The target is a response regulatory domain-containing protein from Micromonosporaceae.

Target sequence: MASRPRPLWYPAIAVTASSRIRQEVEQIEQQAGCDIDVTDSLPESRKSARRRPMIIIGTDLVGRVRKPLYCGGIVVVAALDPDDRRAIDHATRINAPHIVALPNGRQWLAAKLLQLMDSR

Starting minibinder: MTKEEIKKLVEKYVEMLENSDDDKEQGILLRELRQILKDNGVSEDTIFEIIRPIYKKYFMHFNQ

The two are predicted to dock like this:
Amino acid sequence: MASRPRPLWYPAIAVTASSRIRQEVEQIEQQAGCDIDVTDSLPESRKSARRRPMIIIGTDLVGRVRKPLYCGGIVVVAALDPDDRRAIDHATRINAPHIVALPNGRQWLAAKLLQLMDSR
Amino acid sequence: MTKEEIKKLVEKYVEMLENSDDDKEQGILLRELRQILKDNGVSEDTIFEIIRPIYKKYFMHFNQ
Repeated sequence: MASRPRPLWYPAIAVTASSRIRQEVEQIEQQAGCDIDVTDSLPESRKSARRRPMIIIGTDLVGRVRKPLYCGGIVVVAALDPDDRRAIDHATRINAPHIVALPNGRQWLAAKLLQLMDSR
Repeated sequence: MTKEEIKKLVEKYVEMLENSDDDKEQGILLRELRQILKDNGVSEDTIFEIIRPIYKKYFMHFNQ
């Protein structure tokens, strides 16, 4: 049986004003079996970033990020279209190593989140 | 920056990315590559065309 994540992890946080990305996050919560907070506020996400295993930033807001999000875990860019240039243009600028295109990438994102919550 | 210099830089970074298993290191390497190209006068459109295939091969997730 895998050891529990550190007790100081907050849930992952999704940063988006898109209702479609919010709906996708709900599906990812169900598949991962853990909560994901949702906000449309970059300042709110920055306040808790060090305690988050993942920040999921939607392409609707990624262009507003002026400096890297200092996440305790990783930053992932979420797109509804795998060809969305905004995802690629901004992911490298903000140290986001991965892009997930939804809905098709739900399983990858859920598995990655579980890995981060369970690993040290 | 010449086309030959760009090619060598890209090959160096792709090798480092392929040898890395650390998500945060991979993010830093991708940002460094982008910044070097930008600082050496490579256009944003050319940078995108260089970076896009790296993301598509290694770092973009859209298949089940």

Every structure and binding outcome here is a computer prediction, not a measurement.

We begin with two binder mutations, D23G and L30V, and the design ranks far worse than the start. Both sit in the binder's second helix. D23 forms a salt bridge with the target's K112 and a hydrogen bond with its H98, while L30 only grazes the surface. The variant has no reliable bound structure, so blaming glycine's missing side chain is an inference. The starting design remains the current lead.

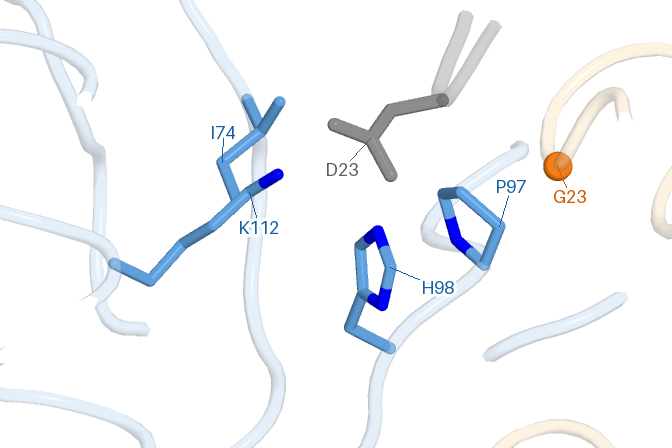
D23G beside target I74, H98 and K112, with the old side chain in gray, the new residue in orange and the target in blue. In every panel, a dashed line is a polar contact in that particular model; some don't hold up in repeat predictions, and the text doesn't count them.

Round two brings R34K, H61Q and F62W, and scores far below the current lead. H61, in the binder's tail, hydrogen-bonds to target H98 and W108 and pairs its backbone with target I99 and A101. Binder R34 touches target T92, and binder F62 touches target P82 and A101. With no dependable pose for the variant, the loss cannot be divided among the three mutations, and none is kept.

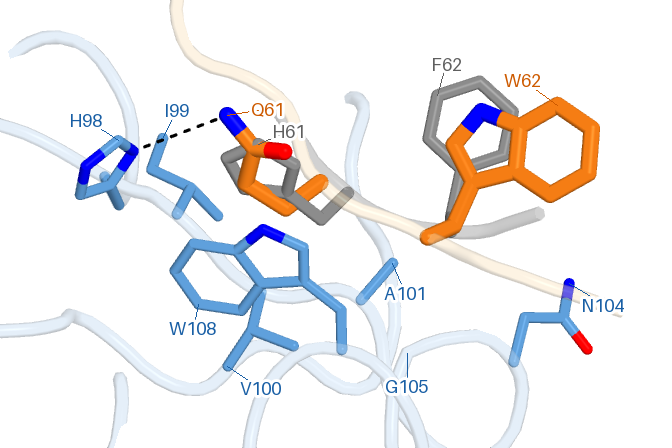
H61Q and F62W near target H98, I99, A101 and W108.

Round three makes I51H, in the binder's third helix, and predicted binding is improved. Isoleucine lies against the target's I88; histidine lies against its T92 instead. A polar ring may suit that threonine, which offers both a methyl and a hydroxyl. We carry H51 forward.

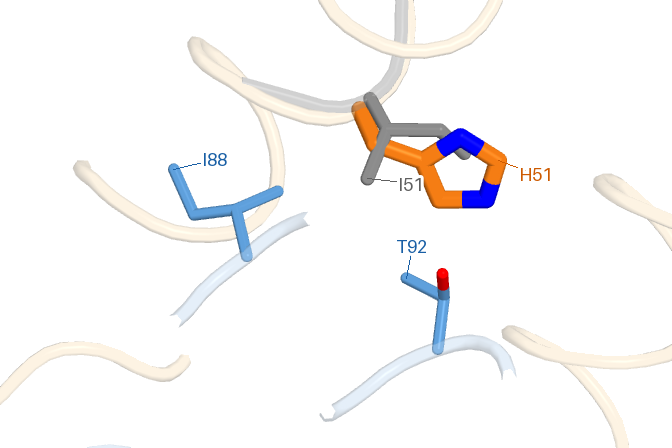
I51H with target I88 and T92.

Next come R31N and F48Y, for a predicted gain. In the second helix, asparagine gives up arginine's contact with target P68, keeps the hydrogen bond to the backbone of target R93, and adds one to target N95. In the third, tyrosine covers target R85 and I88 as phenylalanine does. The new bond may explain the gain, though neither mutation is tested alone. Both stay.

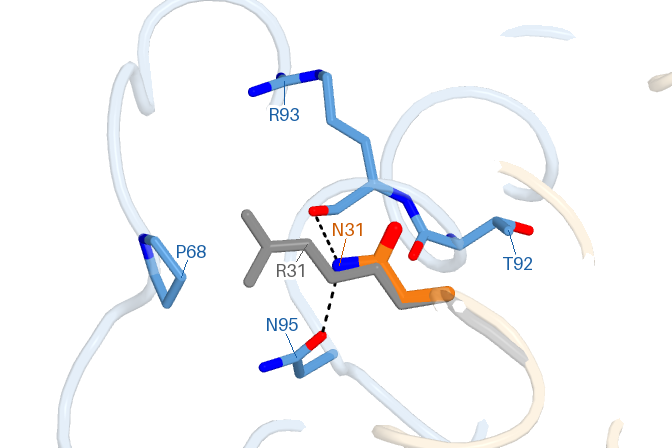
R31N among target P68, T92, R93 and N95.

With Q26H, M60L and F62G, the design ranks better again. Position 26 stays peripheral. In the tail, leucine keeps methionine's contact with target I99 but drops target P82 and I88, and glycine removes the ring that rested on target A101. Reduced packing does not explain an improvement, but all three join the current lead.

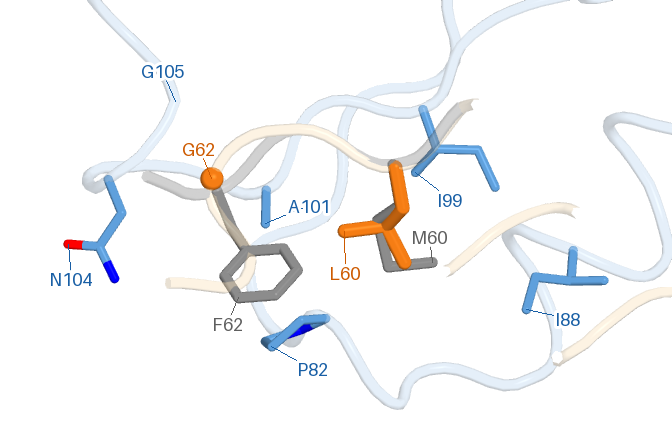
M60L and F62G near target P82, I88, I99 and A101.

D23E and R52K together leave predicted binding unchanged. Glutamate loses the packing on target I74 but still bonds to target H98 and K112, suggesting that the acid matters more than its length. Lysine, like arginine, rests on target I88. Neither is adopted.

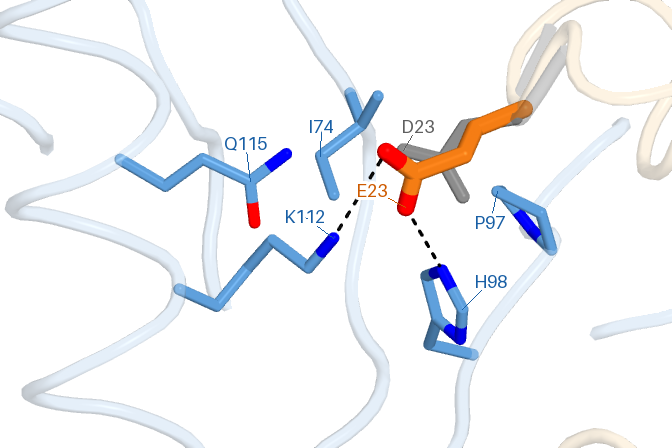
D23E with target I74, H98 and K112.

R52K alone, in the third helix, ranks level with the current lead. Both side chains meet the target's I88, presumably through their hydrocarbon stems, so the kind of charged tip seems unimportant. Arginine stays.

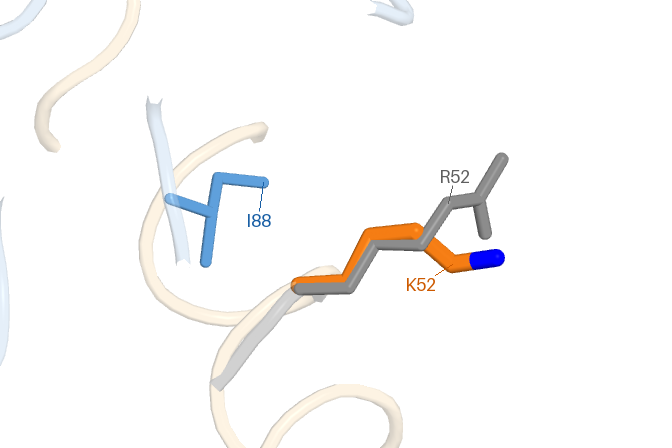
R52K beside target I88.

Now H51L, which scores about the same. Leucine takes over histidine's contact with target T92, so polarity seems optional here. Elsewhere, binder N31 gains a hydrogen bond to the target backbone, binder Y55 loses one, and some packing disappears. We keep histidine.

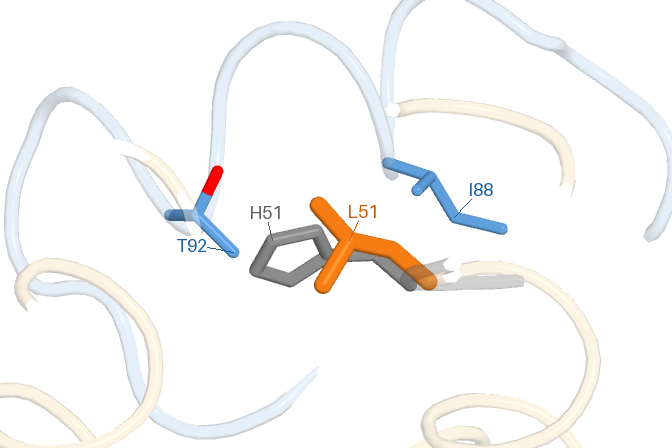
H51L with target I88 and T92.

At the same position, H51D brings a large predicted loss. Histidine leans on target T92, and the aspartate variant cannot be placed with confidence. Since isoleucine, histidine and leucine all find packing here, a short, charged group probably covers too little and is costly to remove from water. Histidine stays.

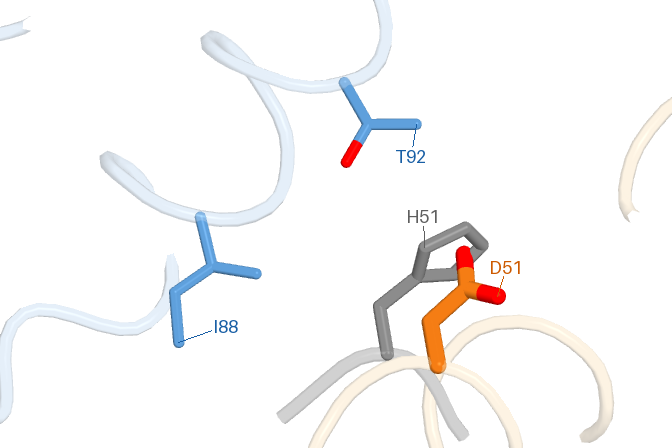
H51D with target I88 and T92.

The next round combines D23F, N31L and H51Q, and ranks far worse. Phenylalanine touches target I74, H98, W108 and K112, but cannot make aspartate's polar bonds. Leucine forfeits the hydrogen bonds to target R93 and N95, and glutamine scarcely reaches target T92. Hydrophobic contact seems a poor substitute for those bonds, although the three effects are entangled. All three mutations are dropped.

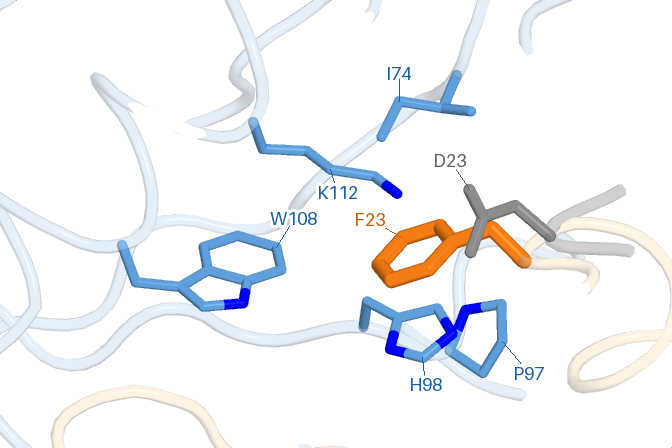
D23F among target I74, H98, W108 and K112.

With H61Y, predicted binding is reduced. Tyrosine preserves the backbone pairing with target I99 and A101, the packing on target H98 and W108, and the hydrogen bond to that histidine. The hydrogen bond to target W108 disappears, suggesting that the smaller ring places its polar atoms better. The binder keeps H61.

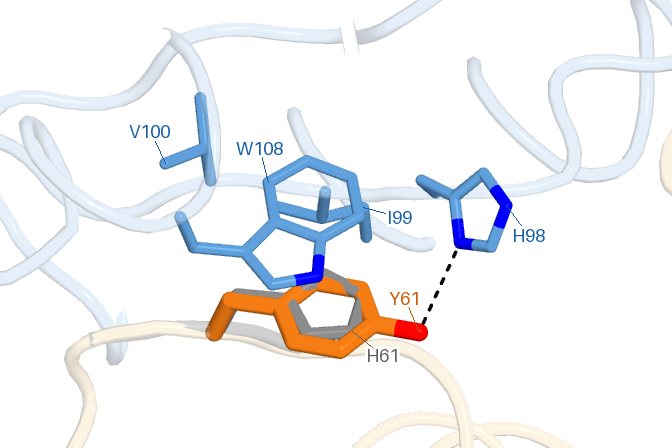
H61Y beside target H98, I99 and W108.

L30Y with L60M scores far below the current lead, and no trustworthy pose emerges. Binder L30 only skims target T92, while binder L60 sits on target I99. Earlier leads accommodate methionine at 60, so suspicion falls on the bulky tyrosine, without proof. Both leucines remain.

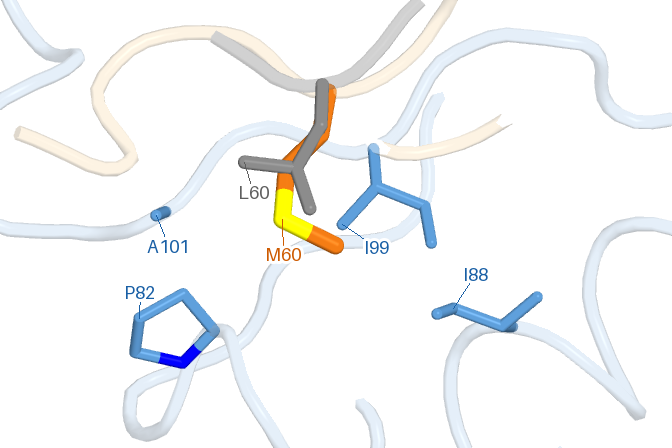
L60M near target P82, I88 and I99.

F59L, at the end of the third helix, makes no appreciable difference to predicted binding. Leucine retains the packing on target P97 and H98 and the backbone bond to target I99, so an aromatic ring appears dispensable. Phenylalanine stays.

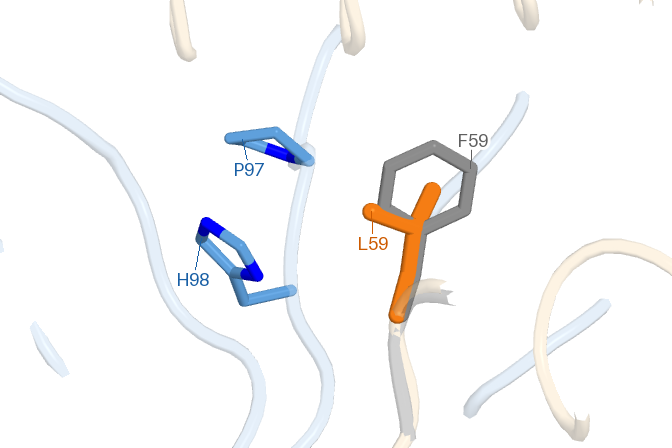
F59L with target P97 and H98.

Then K24A and Y48R: predicted binding is sharply reduced, and the bound arrangement is uncertain. In the second helix, alanine cannot replace lysine's hydrogen bonds to the backbone of target C71 and G72. Arginine would put a positive charge where tyrosine lies against target R85 and I88, inviting repulsion. Either could be responsible, and both are set aside.

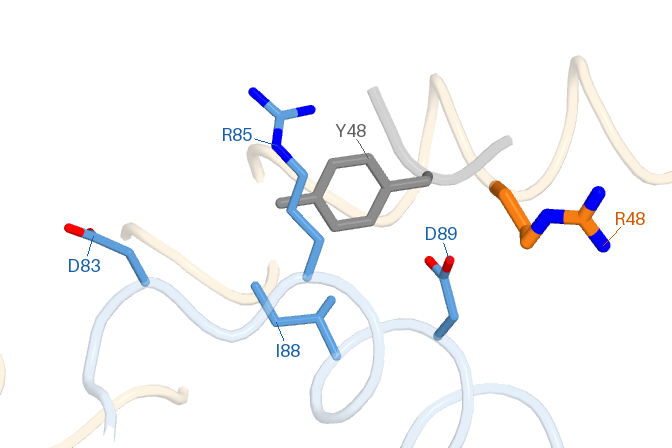
Y48R near target D83, R85, I88 and D89.

D23G, E44D and Y55N together rank far worse. Glycine loses aspartate's hold on target H98 and K112. In the third helix, asparagine still touches target I99, but lacks tyrosine's packing on target I88 and A91 and its bond to the backbone of target A96. Position 44 stays marginal. Binder K24 and N31 also lose hydrogen bonds, so the disturbance seems to spread. The current lead stands.

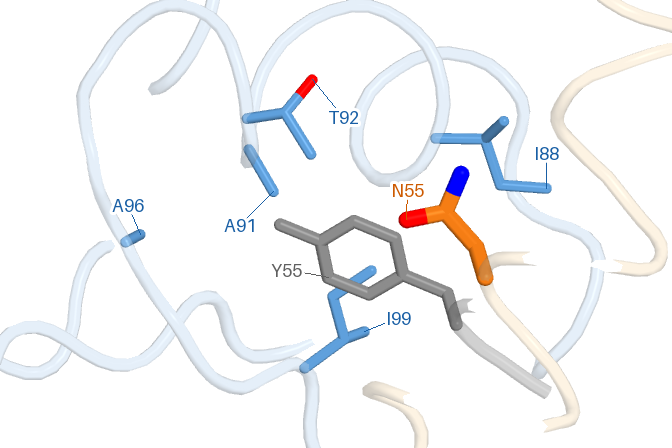
Y55N among target I88, A91, A96 and I99.

L60W and Q64Y, both in the tail, give a predicted loss. Tryptophan reaches beyond target I99 to its P82 and I88, tyrosine hydrogen-bonds to target N104, and binder R52 gains a salt bridge with target D83. These added contacts leave the loss unexplained. Neither mutation goes forward.

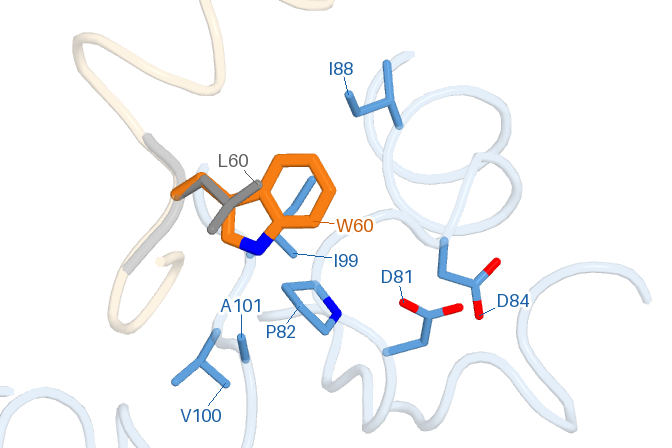
L60W near target P82, I88 and I99.

Pairing D23E with G62W scores below the current lead. Glutamate again keeps the bonds to target H98 and K112, while tryptophan, like glycine, only brushes target A101, N104 and G105. D23E is tolerated alongside R52K, so tryptophan is the likelier cause, though the contacts do not show why. We discard the pair.

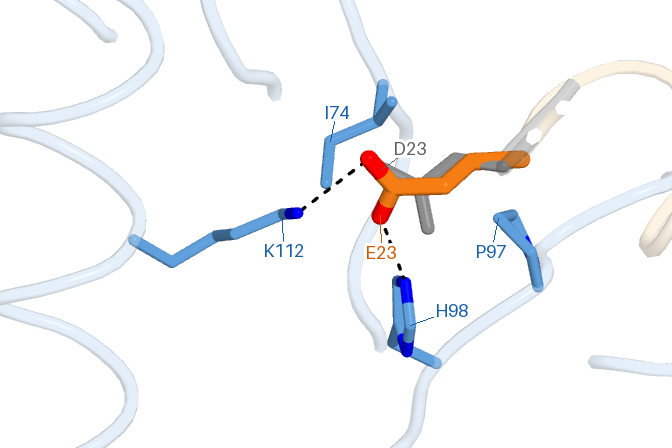
D23E beside target I74, H98 and K112.

With K56S and Q64H, predicted binding is unchanged. In the third helix, serine gives up lysine's salt bridge to target D83, and histidine, like glutamine, hardly meets target N104. That bridge appears to contribute little. Neither mutation is kept.

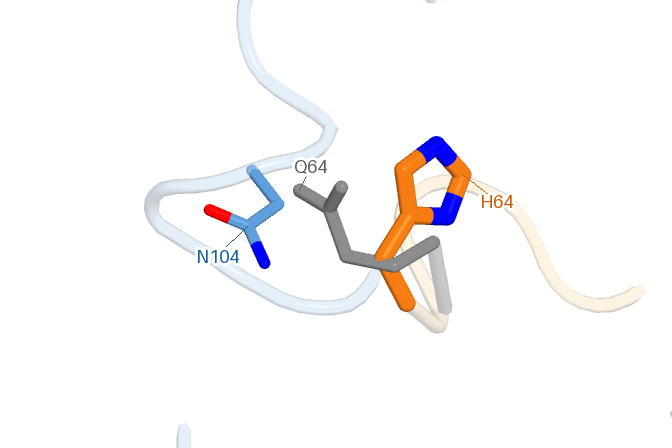
Q64H beside target N104.

The best design carries Q26H, R31N, F48Y, I51H, M60L and F62G. It ranks far better than the start, with a confidently predicted interface.

Final sequence: MTKEEIKKLVEKYVEMLENSDDDKEHGILLNELRQILKDNGVSEDTIYEIHRPIYKKYFLHGNQ

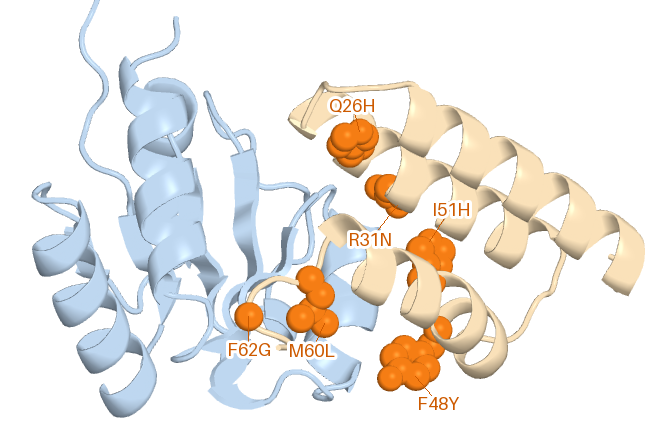
The final complex, with the target pale blue, the binder pale orange and the changed side chains as orange spheres.

So what does this target want? The predictions favor polar anchors on the binder: an acid at 23 for target H98 and K112, histidine at 61 for target H98 and W108, and probably lysine at 24 and asparagine at 31 for the target backbone. Alongside them, binder Y48, R52 and Y55 cover target I88, while the backbone at 59 and 61 pairs with the target's strand. Histidine or leucine serves at 51, arginine or lysine at 52, and phenylalanine or leucine at 59.

The predictions disfavor aspartate at 51 and tyrosine at 61. Less directly, from combined mutations, they argue against removing the acid at 23 or the rings at 48 and 55, and against tyrosine at 30 or tryptophan at 60 or 62.